A tryptophan on a short helix, beside the edge of a β-strand, marked the binding site on the target, an SCP domain-containing protein from Cyanobacteriota. The binder was a 64-residue minibinder. All structures and binding outcomes here were computed, not measured.

Target sequence: MMFRSVDQLNQFLQSQQSSFGRRFSPQLNVGTQPNVLPVQPQSSSPAPLAVAPQPAPVQAAPNPAFGTFEQQVFDLTNQQRIQQGLLPLSLNLSLNDVAEKHSQDMATQNYFSHQGLDGSQPWDRMRVQGYSYSRAAENIAFGQPTPQDVVTAWMNSPGHRQNILDPNLKEIGVGYYNGYWTQDFGTAMQLA

Starting binder: MTLEELDPEARRQFEEFEREFQNSPEYRRFRRRRGGRRFYMIGSFLFTRDGDYYFNFLFYDRSI

The binder's first strand paired with the target's backbone between Ser134 and Phe142. Binder Phe45 rested against that tryptophan, Trp123, while binder Ile42 met target Ala141, Trp154 and His160. Each variant carried swaps in the parent sequence, meaning the best binder so far.

The variant with Glu4 to Asp and Ile42 to Arg, set against the starting sequence, was a weaker predicted binder. No reliable binding mode emerged. Asp4 kept the negative charge that had lain near target Asp124, while Arg42 put a charge where isoleucine had filled a largely nonpolar patch, plausibly the greater cost.

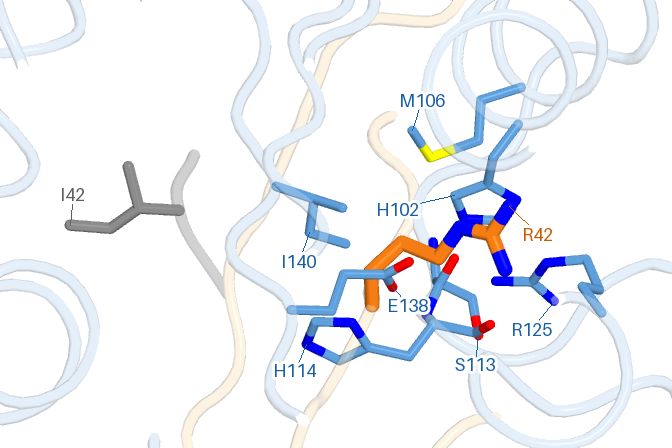
Ile42 to Arg is overlaid on the earlier pose, with the old side chain gray, the new one orange, and target residues including His114, Glu138 and Ile140 blue. Dashes in these pictures mark polar contacts in a single prediction; the discussion ignores those that don't recur across predictions.

With the parent sequence as the baseline, Tyr40 to Phe, Gly43 to Ser, Phe47 to Leu and Thr48 to Ser raised predicted affinity. Ser43 kept the strand pairing and added hydrogen bonding to target His114, and Ser48 gained a hydrogen bond to target Arg135. Phe40 and Leu47 kept their predecessors' contacts. The binder also shifted, so no single swap could be credited. All four were carried forward.

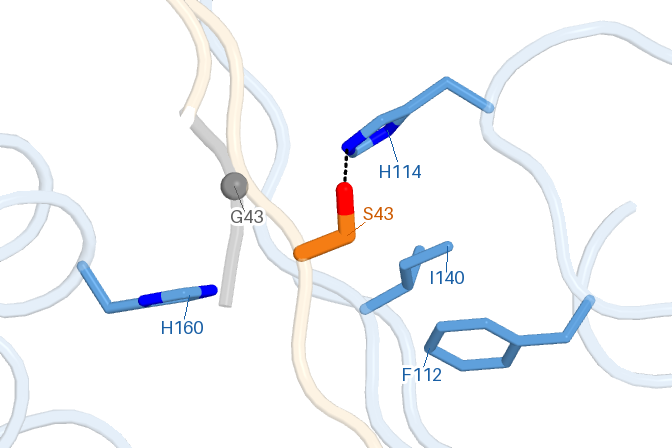
Gly43 to Ser is shown with target Phe112, His114, Ile140 and His160.

When Phe14 to Asp, Glu18 to Gln, Ile42 to Lys and Phe55 to Leu were introduced, the computed verdict was severe impairment. The binder could not be placed confidently. Phe14 had leaned on target Trp123 and Glu18 had hydrogen-bonded to target Ser113, whereas Phe55 had no lasting contact. Charging the nonpolar positions 14 and 42 probably hurt.

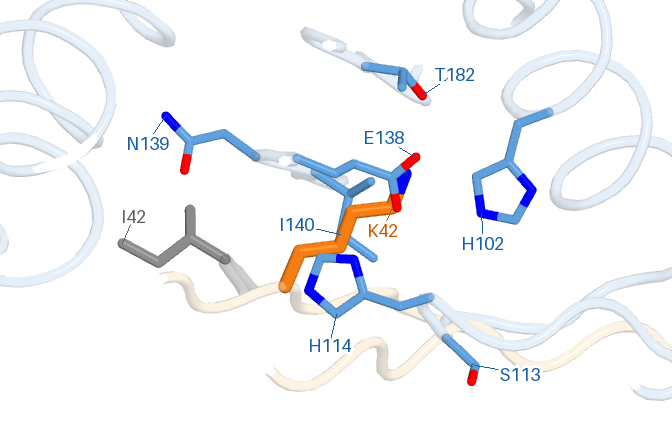
Ile42 to Lys is overlaid on the earlier pose near target His114, Glu138 and Asn139.

For Phe39 to Trp, Ser43 to Phe, Phe57 to Tyr and Arg62 to Gly, the takeaway was that predicted binding deteriorated. Phe43 lost the backbone pairing with target Ile140, suggesting too little room for a ring. In the shifted complex, Trp39 only grazed target Phe142 and Tyr57 lost hold of target Phe112. Position 62 stayed out of contact.

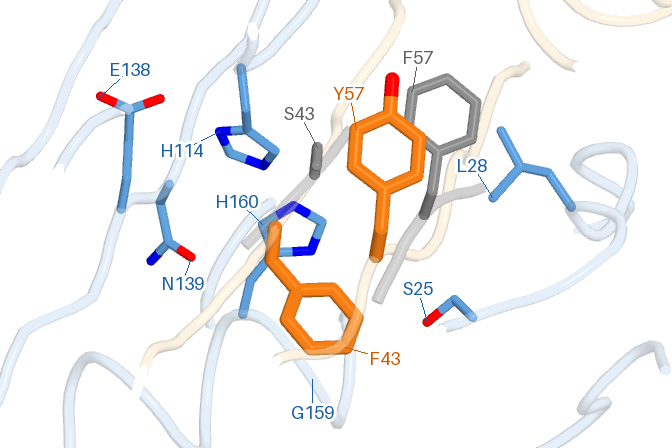
Ser43 to Phe and Phe57 to Tyr appear with target His114, Glu138 and His160.

The variant with Phe30 to Met, Leu46 to Phe, Arg49 to Ile and Tyr54 to Trp seemed, as modelled, to bind less strongly than the parent sequence. Phe30 had nestled among target Tyr111, Phe112 and Phe142, an aromatic cluster that methionine scarcely reached. Trp54 also lacked tyrosine's hydrogen bond to target Asn163. Either loss could have mattered, while positions 46 and 49 kept their main partners.

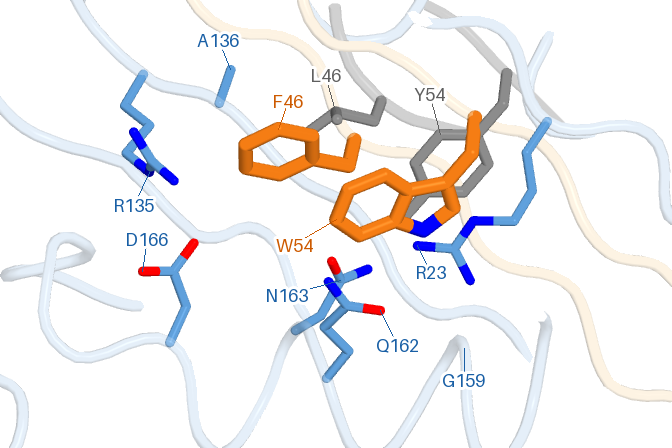
Tyr54 to Trp and Leu46 to Phe are drawn with target Arg135, Gln162 and Asn163.

The variant combining Phe30 to Lys, Phe40 to Glu, Phe45 to Tyr and Arg62 to Lys was a far weaker predicted binder than the parent sequence. It had no dependable placement. Charges replaced rings that had covered target Phe142 and Gly143, and the added hydroxyl at 45 may have crowded the pocket formed by target His114, Pro122 and Trp123.

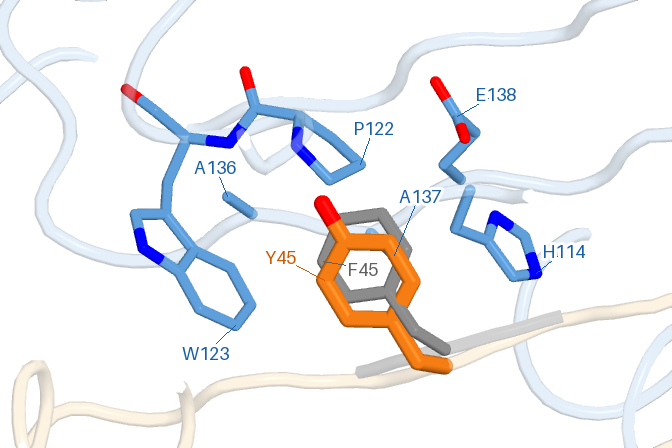
Phe45 to Tyr is shown among target His114, Pro122 and Trp123.

Relative to the parent sequence, Arg11 to Glu and Phe45 to His sharply lowered predicted affinity. No trustworthy complex formed. Arg11 had made a salt bridge with target Asp124, which glutamate would be expected to repel, and histidine offered a smaller, more polar ring to the pocket beside target Trp123. Either swap could have been responsible.

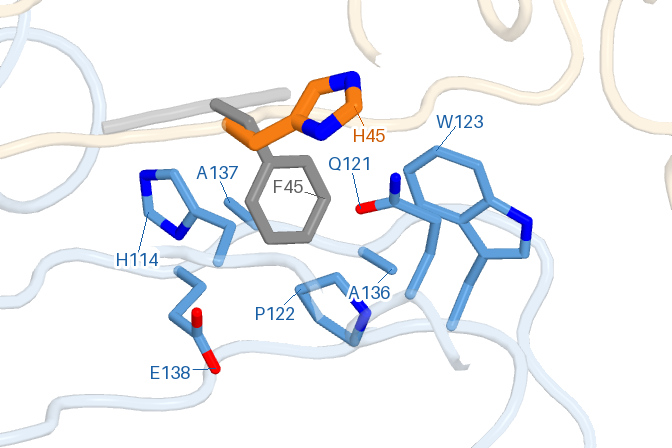
Phe45 to His is overlaid on the earlier pose beside target His114, Pro122 and Trp123.

With Arg11 to Tyr, Phe17 to Met, Ser43 to Tyr and Ser44 to His introduced, the verdict was a large loss of predicted binding. The binder's position became uncertain. Tyr11 could not replace the salt bridge to target Asp124, and bulky rings replaced serines whose backbones had bonded to target His114 and His160, possibly prying the strand away.

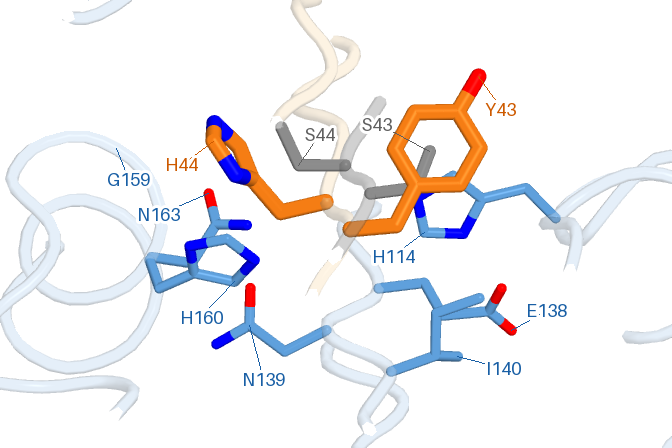
Ser43 to Tyr and Ser44 to His appear with target His114, Ile140 and His160.

The takeaway for Phe17 to Trp, Ser44 to His, Leu46 to Asn and Tyr60 to Ser was that modelled binding worsened. His44 kept its backbone hydrogen bonds, so a larger residue could apparently fit there. Asn46 left target Arg135 and hydrogen-bonded to target Asn163, which lost its bond to binder Tyr54, perhaps a poor exchange.

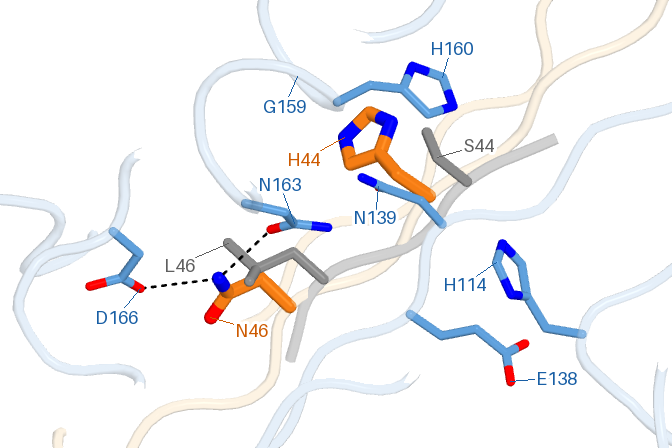
Ser44 to His and Leu46 to Asn are drawn with target Gly159, His160 and Asn163.

It seemed from the prediction that the variant with Met41 to Arg, Ile42 to Met, Ser43 to Gly and Arg62 to Pro bound about as strongly as the parent sequence. Arg41 still lay against target Phe112 and Phe142, presumably through its hydrocarbon stem. Met42 occupied isoleucine's nonpolar patch, and Gly43 preserved the strand pairing. These swaps were not kept.

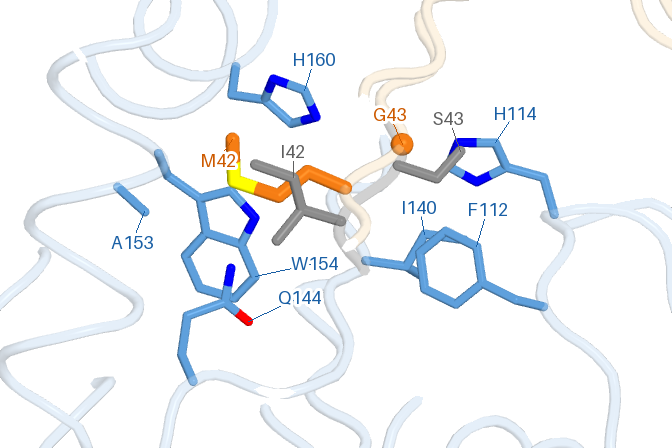
Ile42 to Met and Ser43 to Gly are shown with target Ile140, Trp154 and His160.

The variant with Asp7 to Glu, Gln13 to Glu, Tyr54 to Arg and Leu58 to Val, set against the parent sequence, was a stronger predicted binder. The longer Glu7 kept a salt bridge to target Arg127, escaped the like charge of target Asp124 and hydrogen-bonded to target Tyr133, which may have helped. Arg54 retained the bond to target Asn163, despite nearing target Arg135. Glu13 and Val58 touched target Phe24 and Asn29, respectively. This became the parent sequence.

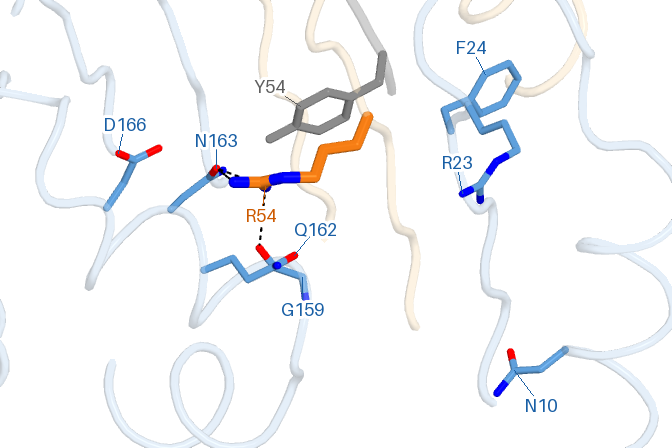
Tyr54 to Arg appears with target Gly159, Gln162 and Asn163.

From that baseline, Ser43 to Gly and Phe57 to Tyr raised predicted affinity. Tyr57 settled against target Phe112, Ser113 and His114, hydrogen-bonding to the serine and the histidine's backbone. Gly43 gave up serine's side-chain contacts but stayed paired with target Ile140. Tyr57 had found no stable contact in the variant containing Phe43, so its value may have depended on a small neighbour. Both swaps were carried forward.

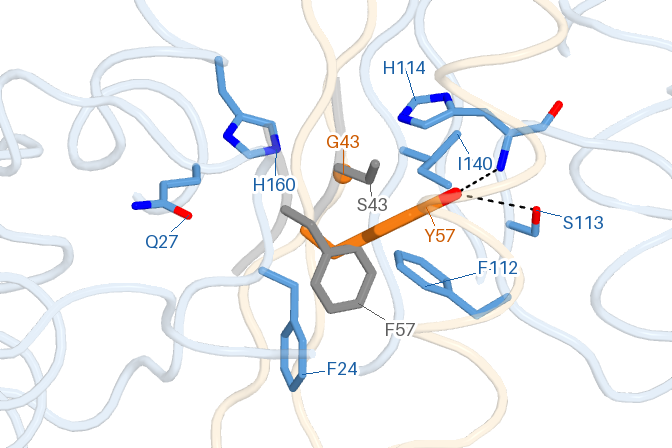
Phe57 to Tyr and Ser43 to Gly are drawn with target Phe112, Ser113, His114 and Ile140.

When Leu3 to Phe, Phe40 to Leu, Asp50 to Leu and Tyr57 to Glu were introduced, the computed verdict was much poorer binding. No convincing arrangement was found. Leu50 could not form aspartate's salt bridge with target Arg135, and Glu57 lacked the ring that had lain on target Phe112, both likely costs.

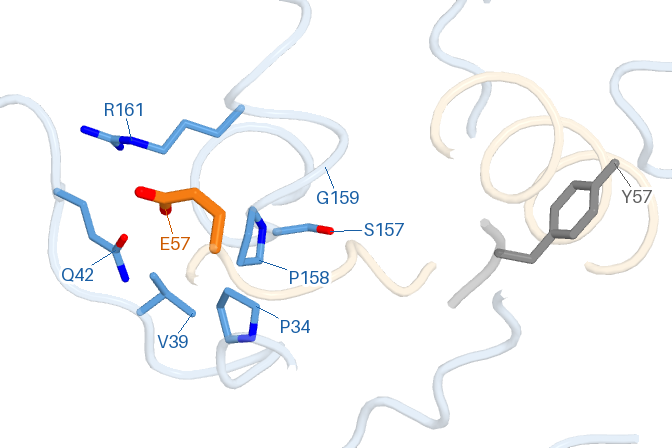
Tyr57 to Glu is overlaid on the earlier pose near target Ser157, Pro158 and Arg161.

For Arg11 to Tyr and Arg54 to Gln, the takeaway was that predicted binding deteriorated greatly. Tyr11 still touched target Trp123 but lost the salt bridge to target Asp124. The shorter Gln54 lost arginine's hydrogen bonds to target Gly159, Gln162 and Asn163. Charge and reach probably mattered, though the two effects could not be separated.

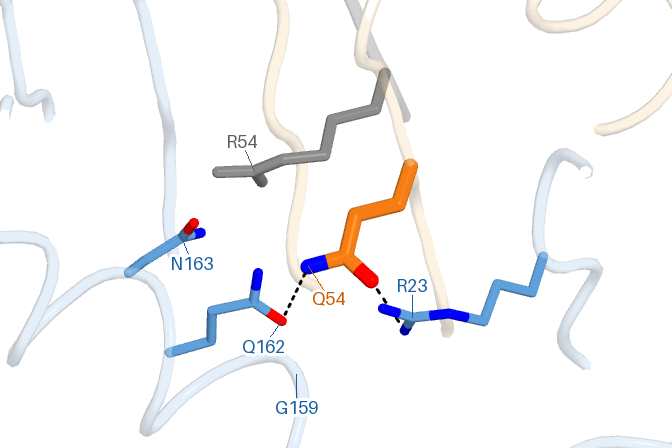
Arg54 to Gln is shown with target Gly159, Gln162 and Asn163.

The variant with Ser44 to Asp and Arg49 to Ser seemed, as modelled, to bind about as strongly as the parent sequence. Both positions kept their backbone bonds, while Asp44 added a hydrogen bond to target His160 and Ser49 added one to target Ser134. The backbone may have done most of the work here. The parent sequence stayed unchanged.

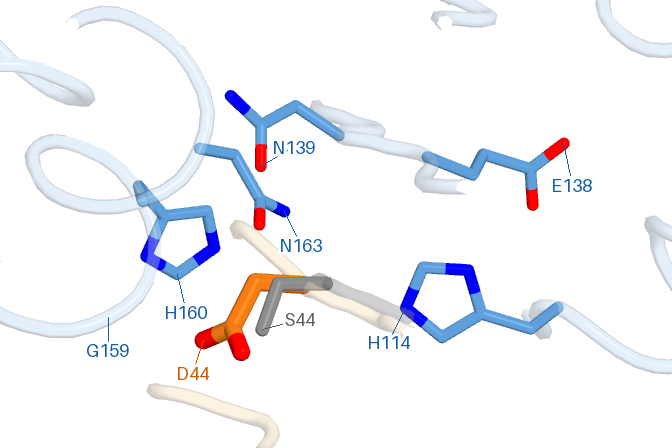
Ser44 to Asp appears with target His114, Gly159 and His160.

The variant with Phe14 to Leu and Leu46 to Lys was a weaker predicted binder than the parent sequence. Leu14 no longer reached target His114. Lys46 gained a salt bridge to target Asp166 but sat near the positive target Arg135, and binder Ser48 and Arg54 lost hydrogen bonds. The new ion pair apparently did not repay those losses.

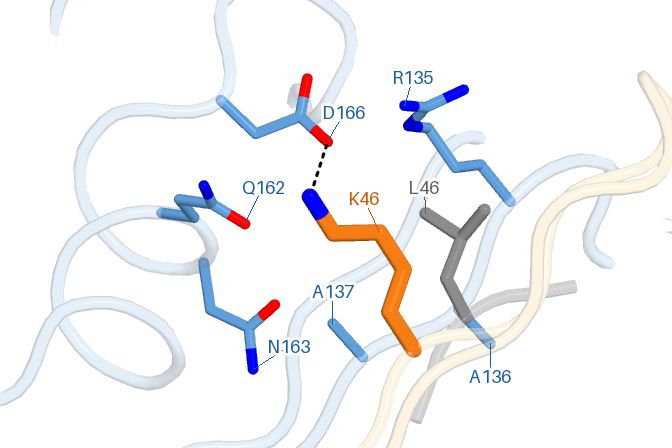
Leu46 to Lys is drawn with target Arg135, Asn163 and Asp166.

Against the parent sequence, Phe39 to Tyr, Ile42 to Leu, Tyr57 to His and Ile64 to Leu greatly lowered predicted affinity. Leu42 lost contact with target Trp154, His57 only brushed target Phe112 to His114, and Tyr39 loosened from target Phe142. Position 64 had hardly participated. Even conservative swaps seemed able, together, to spoil a close fit.

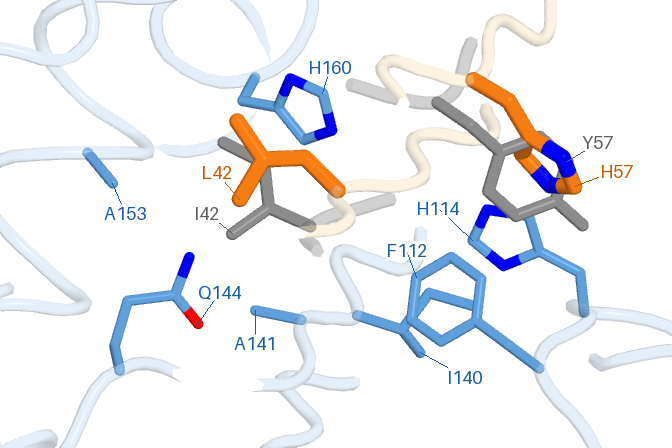
Ile42 to Leu and Tyr57 to His are shown with target Phe112, His114, Ala141 and His160.

The best design was the parent sequence that emerged from Ser43 to Gly and Phe57 to Tyr. It had a confidently modelled interface and was predicted to bind far better than the start, from which it differed by Glu7, Glu13, Phe40, Leu47, Ser48, Arg54, Tyr57 and Val58.

Final binder: MTLEELEPEARREFEEFEREFQNSPEYRRFRRRRGGRRFFMIGSFLLSRDGDYRFNYVFYDRSI

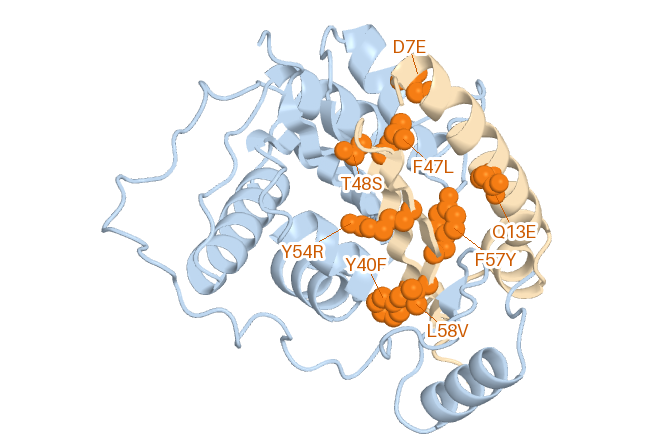
The final complex shows the target in pale blue and the binder in pale orange, with side chains that differ from the start as orange spheres.

The predictions favored a binder strand, positions 41 to 49, paired with the target's backbone. Along it they favored Ile or Met at 42 against target Trp154, a small residue at 43, Phe45 beside target Trp123, and Leu46 against target Arg135. Binder positions 41, 44 and 49 tolerated some variety. Around the strand, they favored aromatic Phe30 and Tyr57 on target Phe112, and Phe14 on target His114. Binder Glu7, Arg11 and Asp50 complemented the charges of target Arg127, Asp124 and Arg135, respectively, while Arg54 reached target Gln162 and Asn163.

They disfavored positive charge at 42 or 46, rings at 43, more polar rings at 45, and loss of the arginine at 11. Because every variant combined swaps, each of these preferences remained an inference.